# Tuning a minibinder against an ArsR family regulator

The target is an ArsR family transcriptional regulator from Actinomycetes.

Target sequence: MSIVAGAERDEQHDEQHAAVRPPAAPAPVRTSATLVAAGDLLRALAAPVRIAIVLQLLESSRCVHDLVDALGVTQPLISQHLRVLKSAGVVRGDRRGREVVYSLVDDHLAHIVVDAIEHVEEG

Starting binder sequence: SKARIRALLAYMKRLARENNDEDFYNVVAEMEEEFRAIERSGEGSEERLADLLFDLEDILDAYESWLARRRRRAAQ

The two are predicted to dock like this:
């Protein structure tokens, strides 16, 4: 590896830049458990249908049929996606008589989805 | 209970086949695999079984409601 030789040739040029601005300090390192959990959360949000479900639930709590009607996705597939979101702690289901009403566990989680949407729409 | 889950899985698979509904069948088959994984692990199984049972009943109730609406439309 000739990295050392290349670095020496650029030393005078690099010294001028280094003297102007020191490198930034490293950001604090998060625990592995935290990084894994954050990754699992993002994985649960990383499907178009699940993004759409979260946006619907941000507006109001809904049953499965409401989501089927709003999104045009079959009831079995909506139910499957809700199970993924529930497993990740994003949504909860509460039985109300003969149906289950789904809602977001925390509206804060929907902001991840909203920010992603706004970013893409700005591009 | 495990007995109730087994009965629901068997019934829901038959219902999917009778209606030629591949999506419904595949969802039920995936939940059956989840049930078998819970049986194998044993860890936290009571809560996981209760969650699975809750989901199976919701999915079946919703599916049967959809079928009933379809039958009423076809009869009119």
């Amino acid at each position: 590896m000739s990295i050392v030789a290349g670095a020496e040739r650029d030393e005078q040029h690099d010294e001028q830049h280094a003297a102007v601005r020191p490198p930034a300090a490293p950001a604090p390192v998060r625990t592995s458990a935290t990084l894994v959990a954050a990754g699992d959360l993002l994985r649960a949000l990383a499907a178009p249908v699940r993004i759409a479900i979260v946006l619907q639930l941000l507006e109001s709590s809904r049953c499965v049929h409401d989501l089927v009607d709003a999104l045009g996705v079959t009831q079995p597939l909506i139910s499957q996606h809700l199970r993924v979101l529930k497993s990740a702690g994003v949504v909860r289901g509460d039985r109300r008589g003969r149906e289950v009403v789904y809602s977001l566990v925390d509206d804060h989680l929907a902001h991840i989805v909203v920010d992603a949407i706004e970013h893409v729409e700005e591009g | 209970s495990k007995a109730r889950i087994r009965a629901l899985l068997a019934y829901m698979k038959r219902l999917a086949r009778e209606n030629n509904d591949e999506d419904f069948y595949n969802v039920v088959a995936e939940m059956e695999e989840e049930f078998r994984a819970i049986e194998r692990s044993g860890e936290g199984s009571e809560e996981r079984l209760a969650d699975l049972l809750f989901d199976l009943e919701d999915i079946l109730d919703a599916y049967e409601s959809w079928l009933a609406r379809r039958r009423r439309r076809a009869a009119q």

All structures and binding outcomes here are predicted by a computational model, and none is measured in an experiment.

## 1. p.Glu30Asp

What happens when Glu30, in the binder's second helix, is shortened to aspartate?

Result: The mutant ranks worse, and the starting design remains the baseline. Both side chains hydrogen-bond to target Gln80. Aspartate offers the same acidic group on a shorter arm, but with the bond preserved, the contacts do not explain the decline.

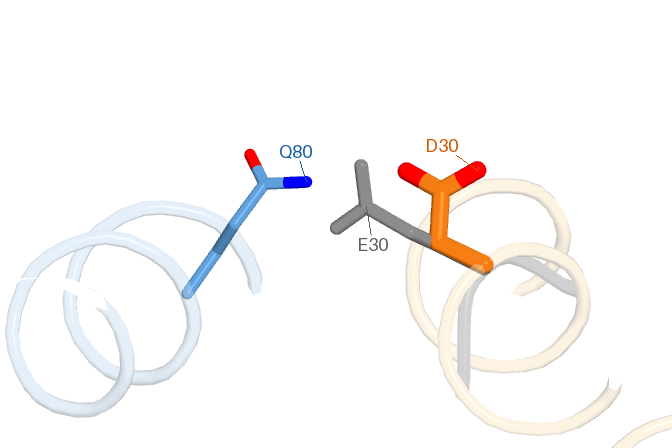
The p.Glu30Asp swap beside target Gln80, with the old side chain gray, the new one orange and target residues blue. Throughout, dashed lines are the polar contacts of just the one model drawn; only those that persist from model to model count as bonds in the text.

## 2. p.Asp23Glu

How does the binder fare when Asp23, also in helix 2, is lengthened to glutamate?

Result: The calculation favors this swap, and it becomes the baseline. Asp23 rests against target Leu77. Glu23 keeps that contact and also reaches Thr74, in a target loop, packing against it and forming a hydrogen bond. The extra methylene probably brings the carboxylate within range of this polar partner. Elsewhere, binder Phe54 gains contact with target Gly93.

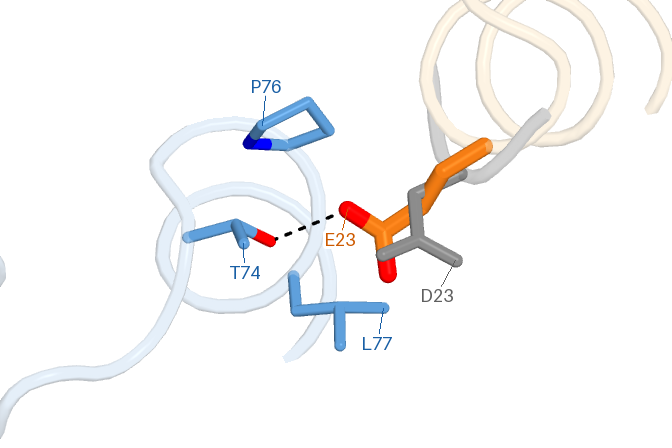
The p.Asp23Glu swap with target Thr74, Pro76 and Leu77.

## 3. p.Ala68Arg

Does it matter if the small Ala68 in binder helix 3 becomes a long, positively charged arginine?

Result: The ranking is about the same, so the baseline keeps alanine. Neither residue holds a lasting contact with the target, which may be why so different a side chain is tolerated. A backbone hydrogen bond between binder Ala62 and target His65 disappears at no evident cost.

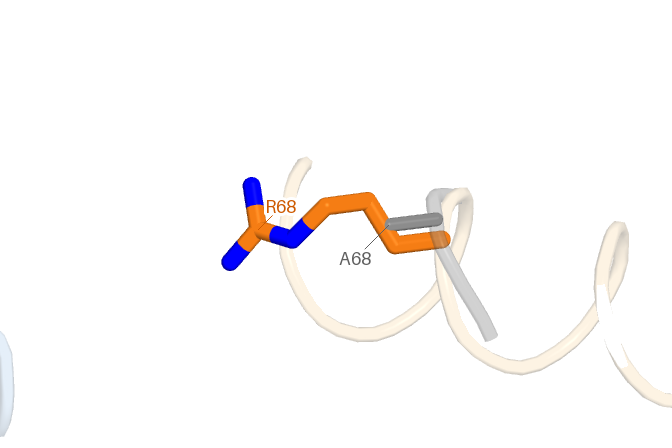
The p.Ala68Arg swap, with no target residue near enough to draw.

## 4. p.Arg69Tyr

Next door in helix 3, what comes of trading binder Arg69 for tyrosine?

Result: This mutant is disfavored and set aside. Arg69 only grazes target His65, and Tyr69 finds no stable partner. The contact between binder Phe54 and target Gly93 is also lost. Either change could contribute, and a flexible arginine may reach the histidine more easily than a rigid ring does.

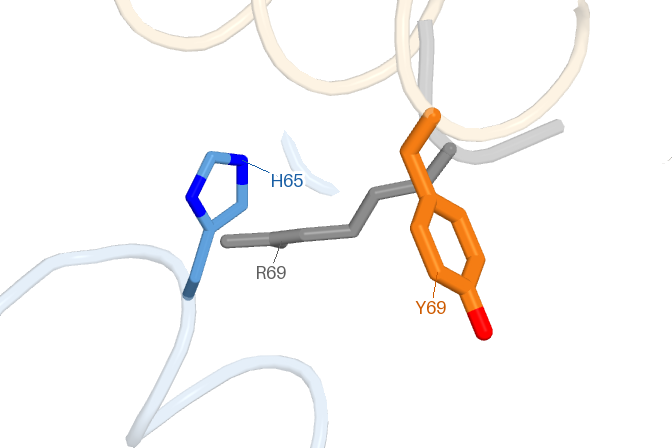
The p.Arg69Tyr swap with target His65.

## 5. p.Met31Tyr

What if tyrosine instead replaces Met31, in binder helix 2?

Result: It ranks far worse, and methionine stays. Met31 lies against Arg83, on a target helix, whereas the mutant cannot be placed reliably on the target at all. Arginine has a hydrocarbon stem that a pliable methionine can mold around, and a broad, stiff ring may not fit the same space.

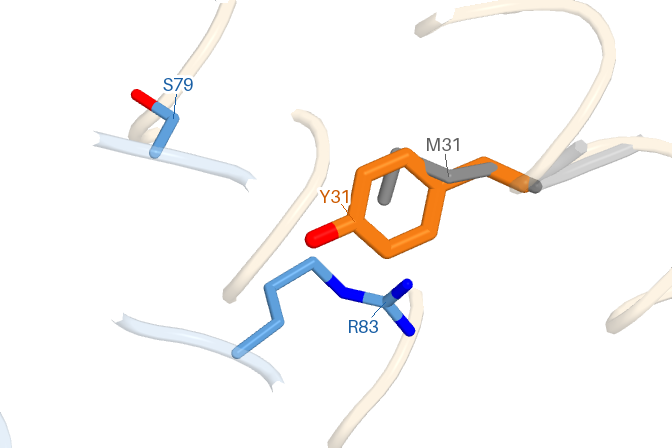
The p.Met31Tyr swap overlaid on the earlier design's pose, with target Ser79 and Arg83.

## 6. p.Phe24Trp

How does the calculation respond when Phe24, in binder helix 2, grows into tryptophan?

Result: The swap is strongly disfavored and is dropped. Phe24 sits against target Pro76, but with Trp24 the model finds no convincing arrangement of the complex. Aromatic rings often pair well with proline, so the likelier difficulty is the size or shape of the double ring.

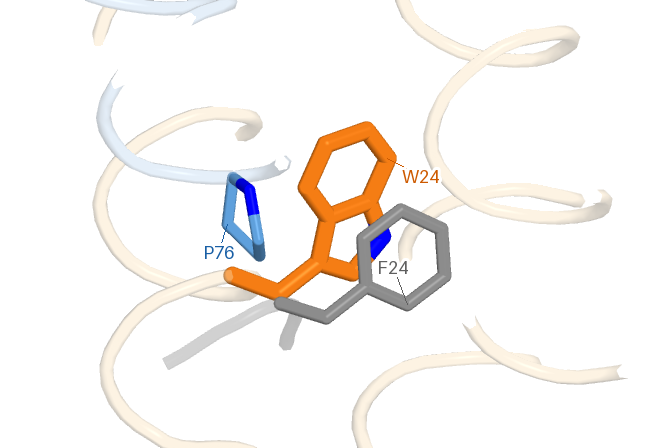
The p.Phe24Trp swap beside target Pro76.

## 7. p.Glu30Asp

With Glu23 now in the baseline, what does shortening binder Glu30 to aspartate do?

Result: The ranking hardly moves, and Glu30 is retained. Once more, either acid hydrogen-bonds to target Gln80. The same swap ranks worse in the starting design, and these contacts do not account for the difference. In neither setting does the shorter side chain offer an advantage.

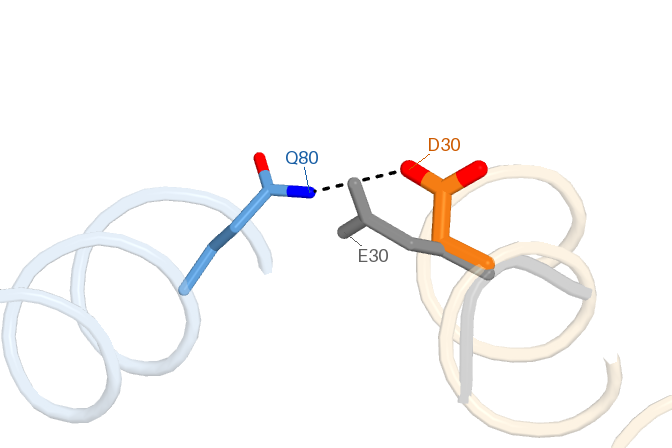
The p.Glu30Asp swap with target Gln80.

## 8. p.Tyr63Ile

What follows when the aromatic Tyr63 of binder helix 3 gives way to isoleucine?

Result: The mutant ranks far below the baseline and is not kept. In the starting design, Tyr63 packs against target Gln75 and Pro76 and shares a backbone hydrogen bond with Gln75. With isoleucine, the binder's placement becomes uncertain. A short, branched side chain probably cannot cover the surface that the ring spans.

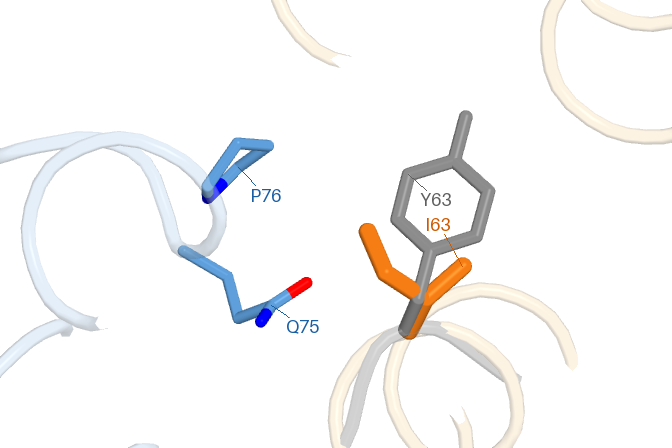
The p.Tyr63Ile swap superimposed on the earlier design's pose, with target Gln75 and Pro76.

## 9. p.Met31Asp

Back in helix 2, how does a negatively charged aspartate compare with binder Met31?

Result: The calculation heavily disfavors it, leaving the baseline unchanged. An acid might seem a natural partner for target Arg83, which Met31 touches, yet no dependable complex emerges. Binder Glu34 and Asp55 already form salt bridges with that arginine, so another acid may crowd like charges while removing nonpolar packing. Together with the tyrosine result, this suggests a need for a flexible, nonpolar side chain.

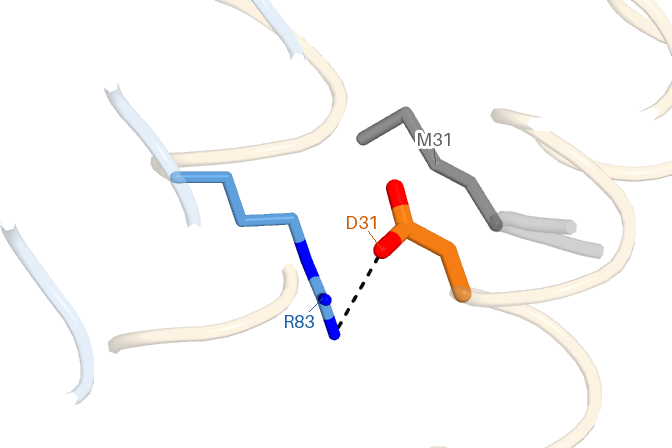
The p.Met31Asp swap beside target Arg83.

## 10. p.Val27Tyr

What is the effect of exchanging Val27, in binder helix 2, for tyrosine?

Result: This mutant ranks much worse, so valine remains. Val27 nestles against Pro76 and Gln80, about a turn apart on a target helix. The tyrosine version has no well-defined position on the target, plausibly because its bulk holds the two helices apart.

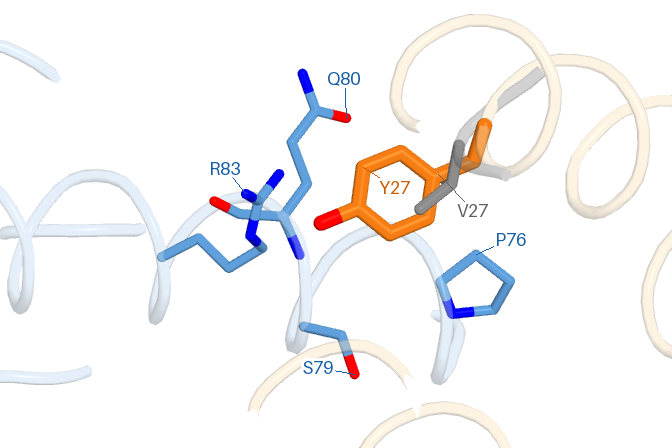
The p.Val27Tyr swap with target Pro76, Ser79, Gln80 and Arg83.

## 11. p.Val27Ile

And if binder Val27 becomes isoleucine, which is similarly branched and one carbon larger?

Result: It too is strongly disfavored and discarded. Valine's packing against target Pro76 and Gln80 again gives way to an unreliable complex. Both replacements are larger than valine, so the simplest inference is a snug site with little spare room, even for a chemically conservative swap.

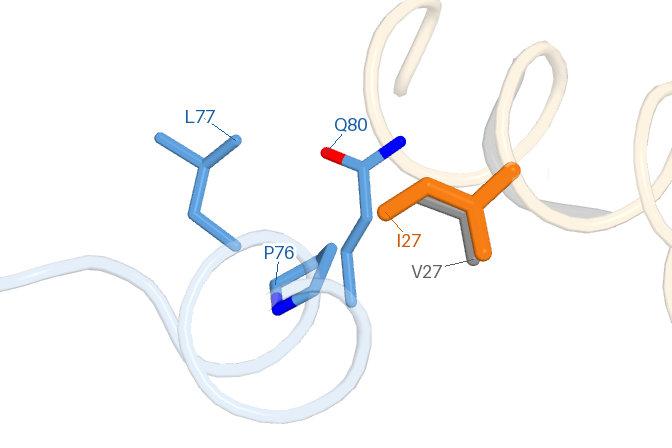
The p.Val27Ile swap with target Pro76, Leu77 and Gln80.

## 12. p.Glu57Asp

In binder helix 3, where does trimming Glu57 to aspartate leave the design?

Result: It ranks far worse, and the baseline stands. Glu57 merely brushes Arg95, on a target strand, yet with Asp57 the model cannot settle on a bound arrangement. The charge is unchanged, and so faint a contact does not explain so large a fall.

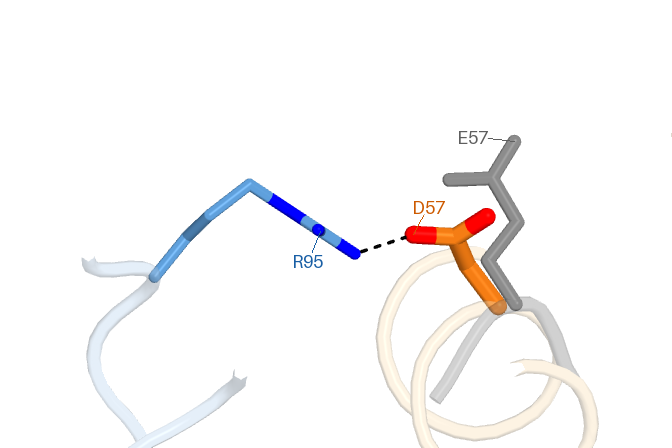
The p.Glu57Asp swap beside target Arg95.

## 13. p.Phe54Leu

How does leucine, smaller but still hydrophobic, fare in place of Phe54 in binder helix 3?

Result: The swap is disfavored by a wide margin and is not carried forward. Phe54 lies across target strand residues Gly93, Arg95 and Val100, while the leucine mutant has no trustworthy placement. Glycine leaves the neighboring backbone exposed, and a flat ring may cover such a surface better than a branched chain.

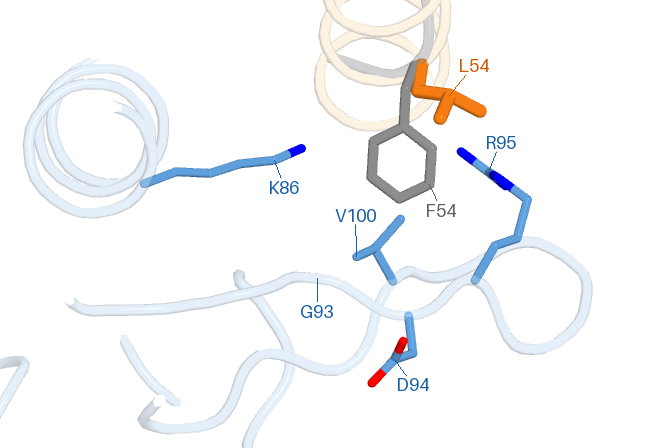
The p.Phe54Leu swap overlaid on the earlier design's pose, with target Lys86, Gly93, Asp94, Arg95 and Val100.

## 14. p.Glu57Met

What happens when binder Glu57 becomes methionine, similar in length but uncharged?

Result: The mutant ranks much worse, so Glu57 stays. Glutamate makes only glancing contact with target Arg95, and with methionine the whole complex is in doubt. Aspartate keeps the charge and methionine roughly the reach, so the position may need both, although the contacts cannot establish this.

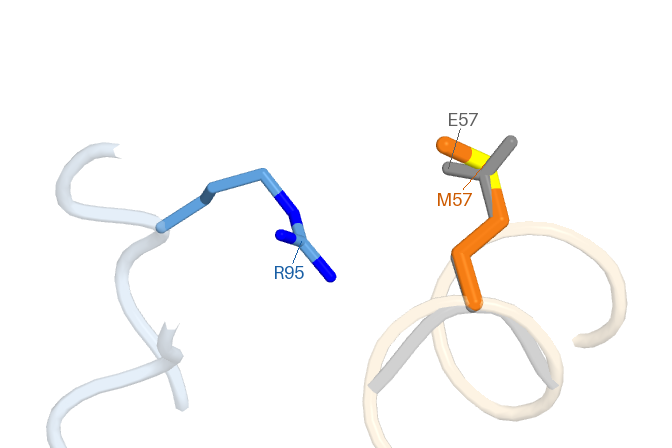
The p.Glu57Met swap superimposed on the earlier design's pose, with target Arg95.

## 15. p.Phe24Leu

In binder helix 2, what comes of replacing Phe24 with leucine?

Result: The calculation strongly favors this mutant, which becomes the baseline and carries both Glu23 and Leu24. Leucine packs against target Pro76 as phenylalanine does, and binder Glu23 now touches that proline too. A smaller side chain may let this end of the helix sit more closely against the target. That reading also fits the steep decline with the larger tryptophan.

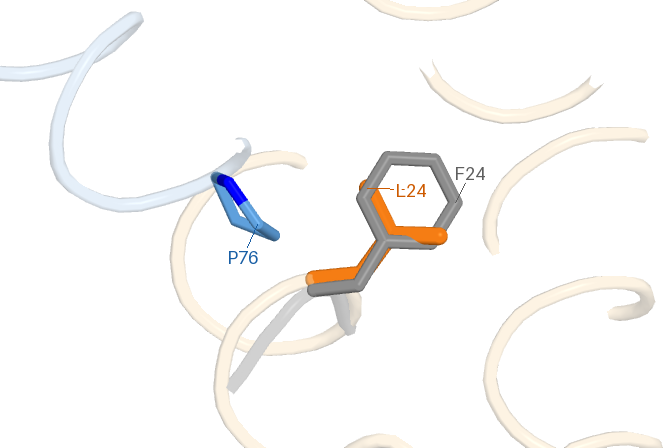
The p.Phe24Leu swap beside target Pro76.

## 16. p.Ala68Arg

With Leu24 in place, how does arginine compare with Ala68 in binder helix 3?

Result: The two rank about level, and alanine is kept. As before, neither residue engages the target consistently. A neutral outcome on two baselines suggests that this position lies outside the working interface.

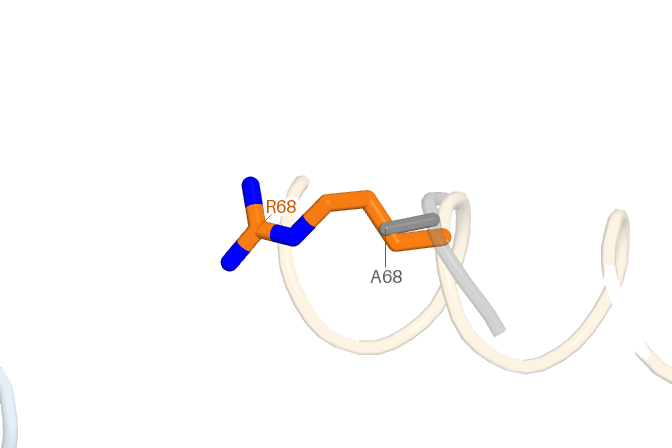
The p.Ala68Arg swap, with no target residue close enough to show.

## 17. p.Met31Tyr

On this same baseline, what does tyrosine do in place of Met31 in binder helix 2?

Result: It ranks far worse, and methionine is retained. Met31 still leans on target Arg83, and the tyrosine mutant again lacks a credible bound position. The gain from Leu24 evidently does not offset what is probably a poor fit for the ring.

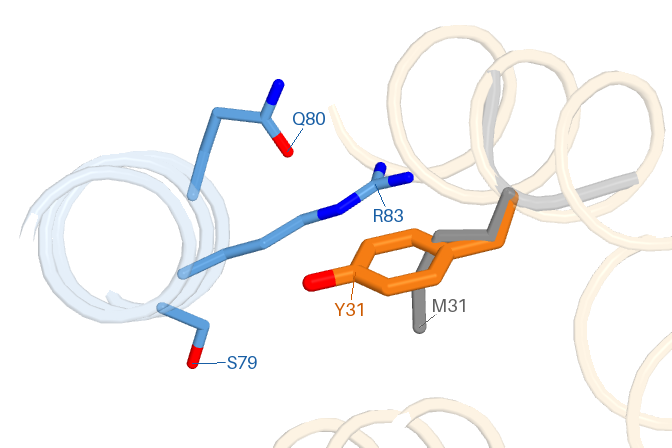
The p.Met31Tyr swap with target Ser79, Gln80 and Arg83.

## The final design

The best design carries p.Asp23Glu and p.Phe24Leu. It ranks far better than the start, and its interface is predicted with confidence.

Final binder sequence: SKARIRALLAYMKRLARENNDEELYNVVAEMEEEFRAIERSGEGSEERLADLLFDLEDILDAYESWLARRRRRAAQ

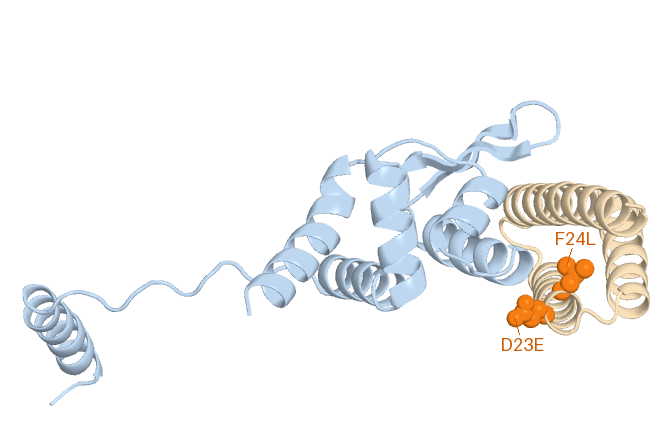
The whole final complex, with the target pale blue, the binder pale orange and the side chains that differ from the start as orange spheres.

## What this target wants from a binder

Along binder helix 2, the predictions favor carefully sized side chains. Position 23 suits a glutamate long enough to reach target Thr74, and position 24 prefers leucine to phenylalanine or tryptophan against target Pro76. A small valine at 27 fits against target Pro76 and Gln80, an acid at 30 hydrogen-bonds to that glutamine, and a flexible methionine at 31 meets target Arg83.

Along helix 3, they favor aromatic rings: Phe54 over target Gly93, Arg95 and Val100, and Tyr63 against target Gln75. Binder Arg69, which packs against target His65 in the final model, is worth keeping, as is Glu57, though its role is unclear. Position 68 accepts alanine or arginine.

Binder acids also complement the target's basic residues in the final model. Glu34 pairs with target Arg83, Asp55 with target Arg83 and Lys86, Asp61 with target Arg95 and Arg98, and Glu64 with target Arg98, while binder Asp58 hydrogen-bonds to target Tyr102. No mutant tests these acids, so their individual importance is unknown.

For predicted binding, the changes to avoid are extra bulk at binder positions 24 and 27, tyrosine or aspartate at 31, smaller aliphatic replacements for the rings at 54 and 63, aspartate or methionine at 57, and tyrosine at 69.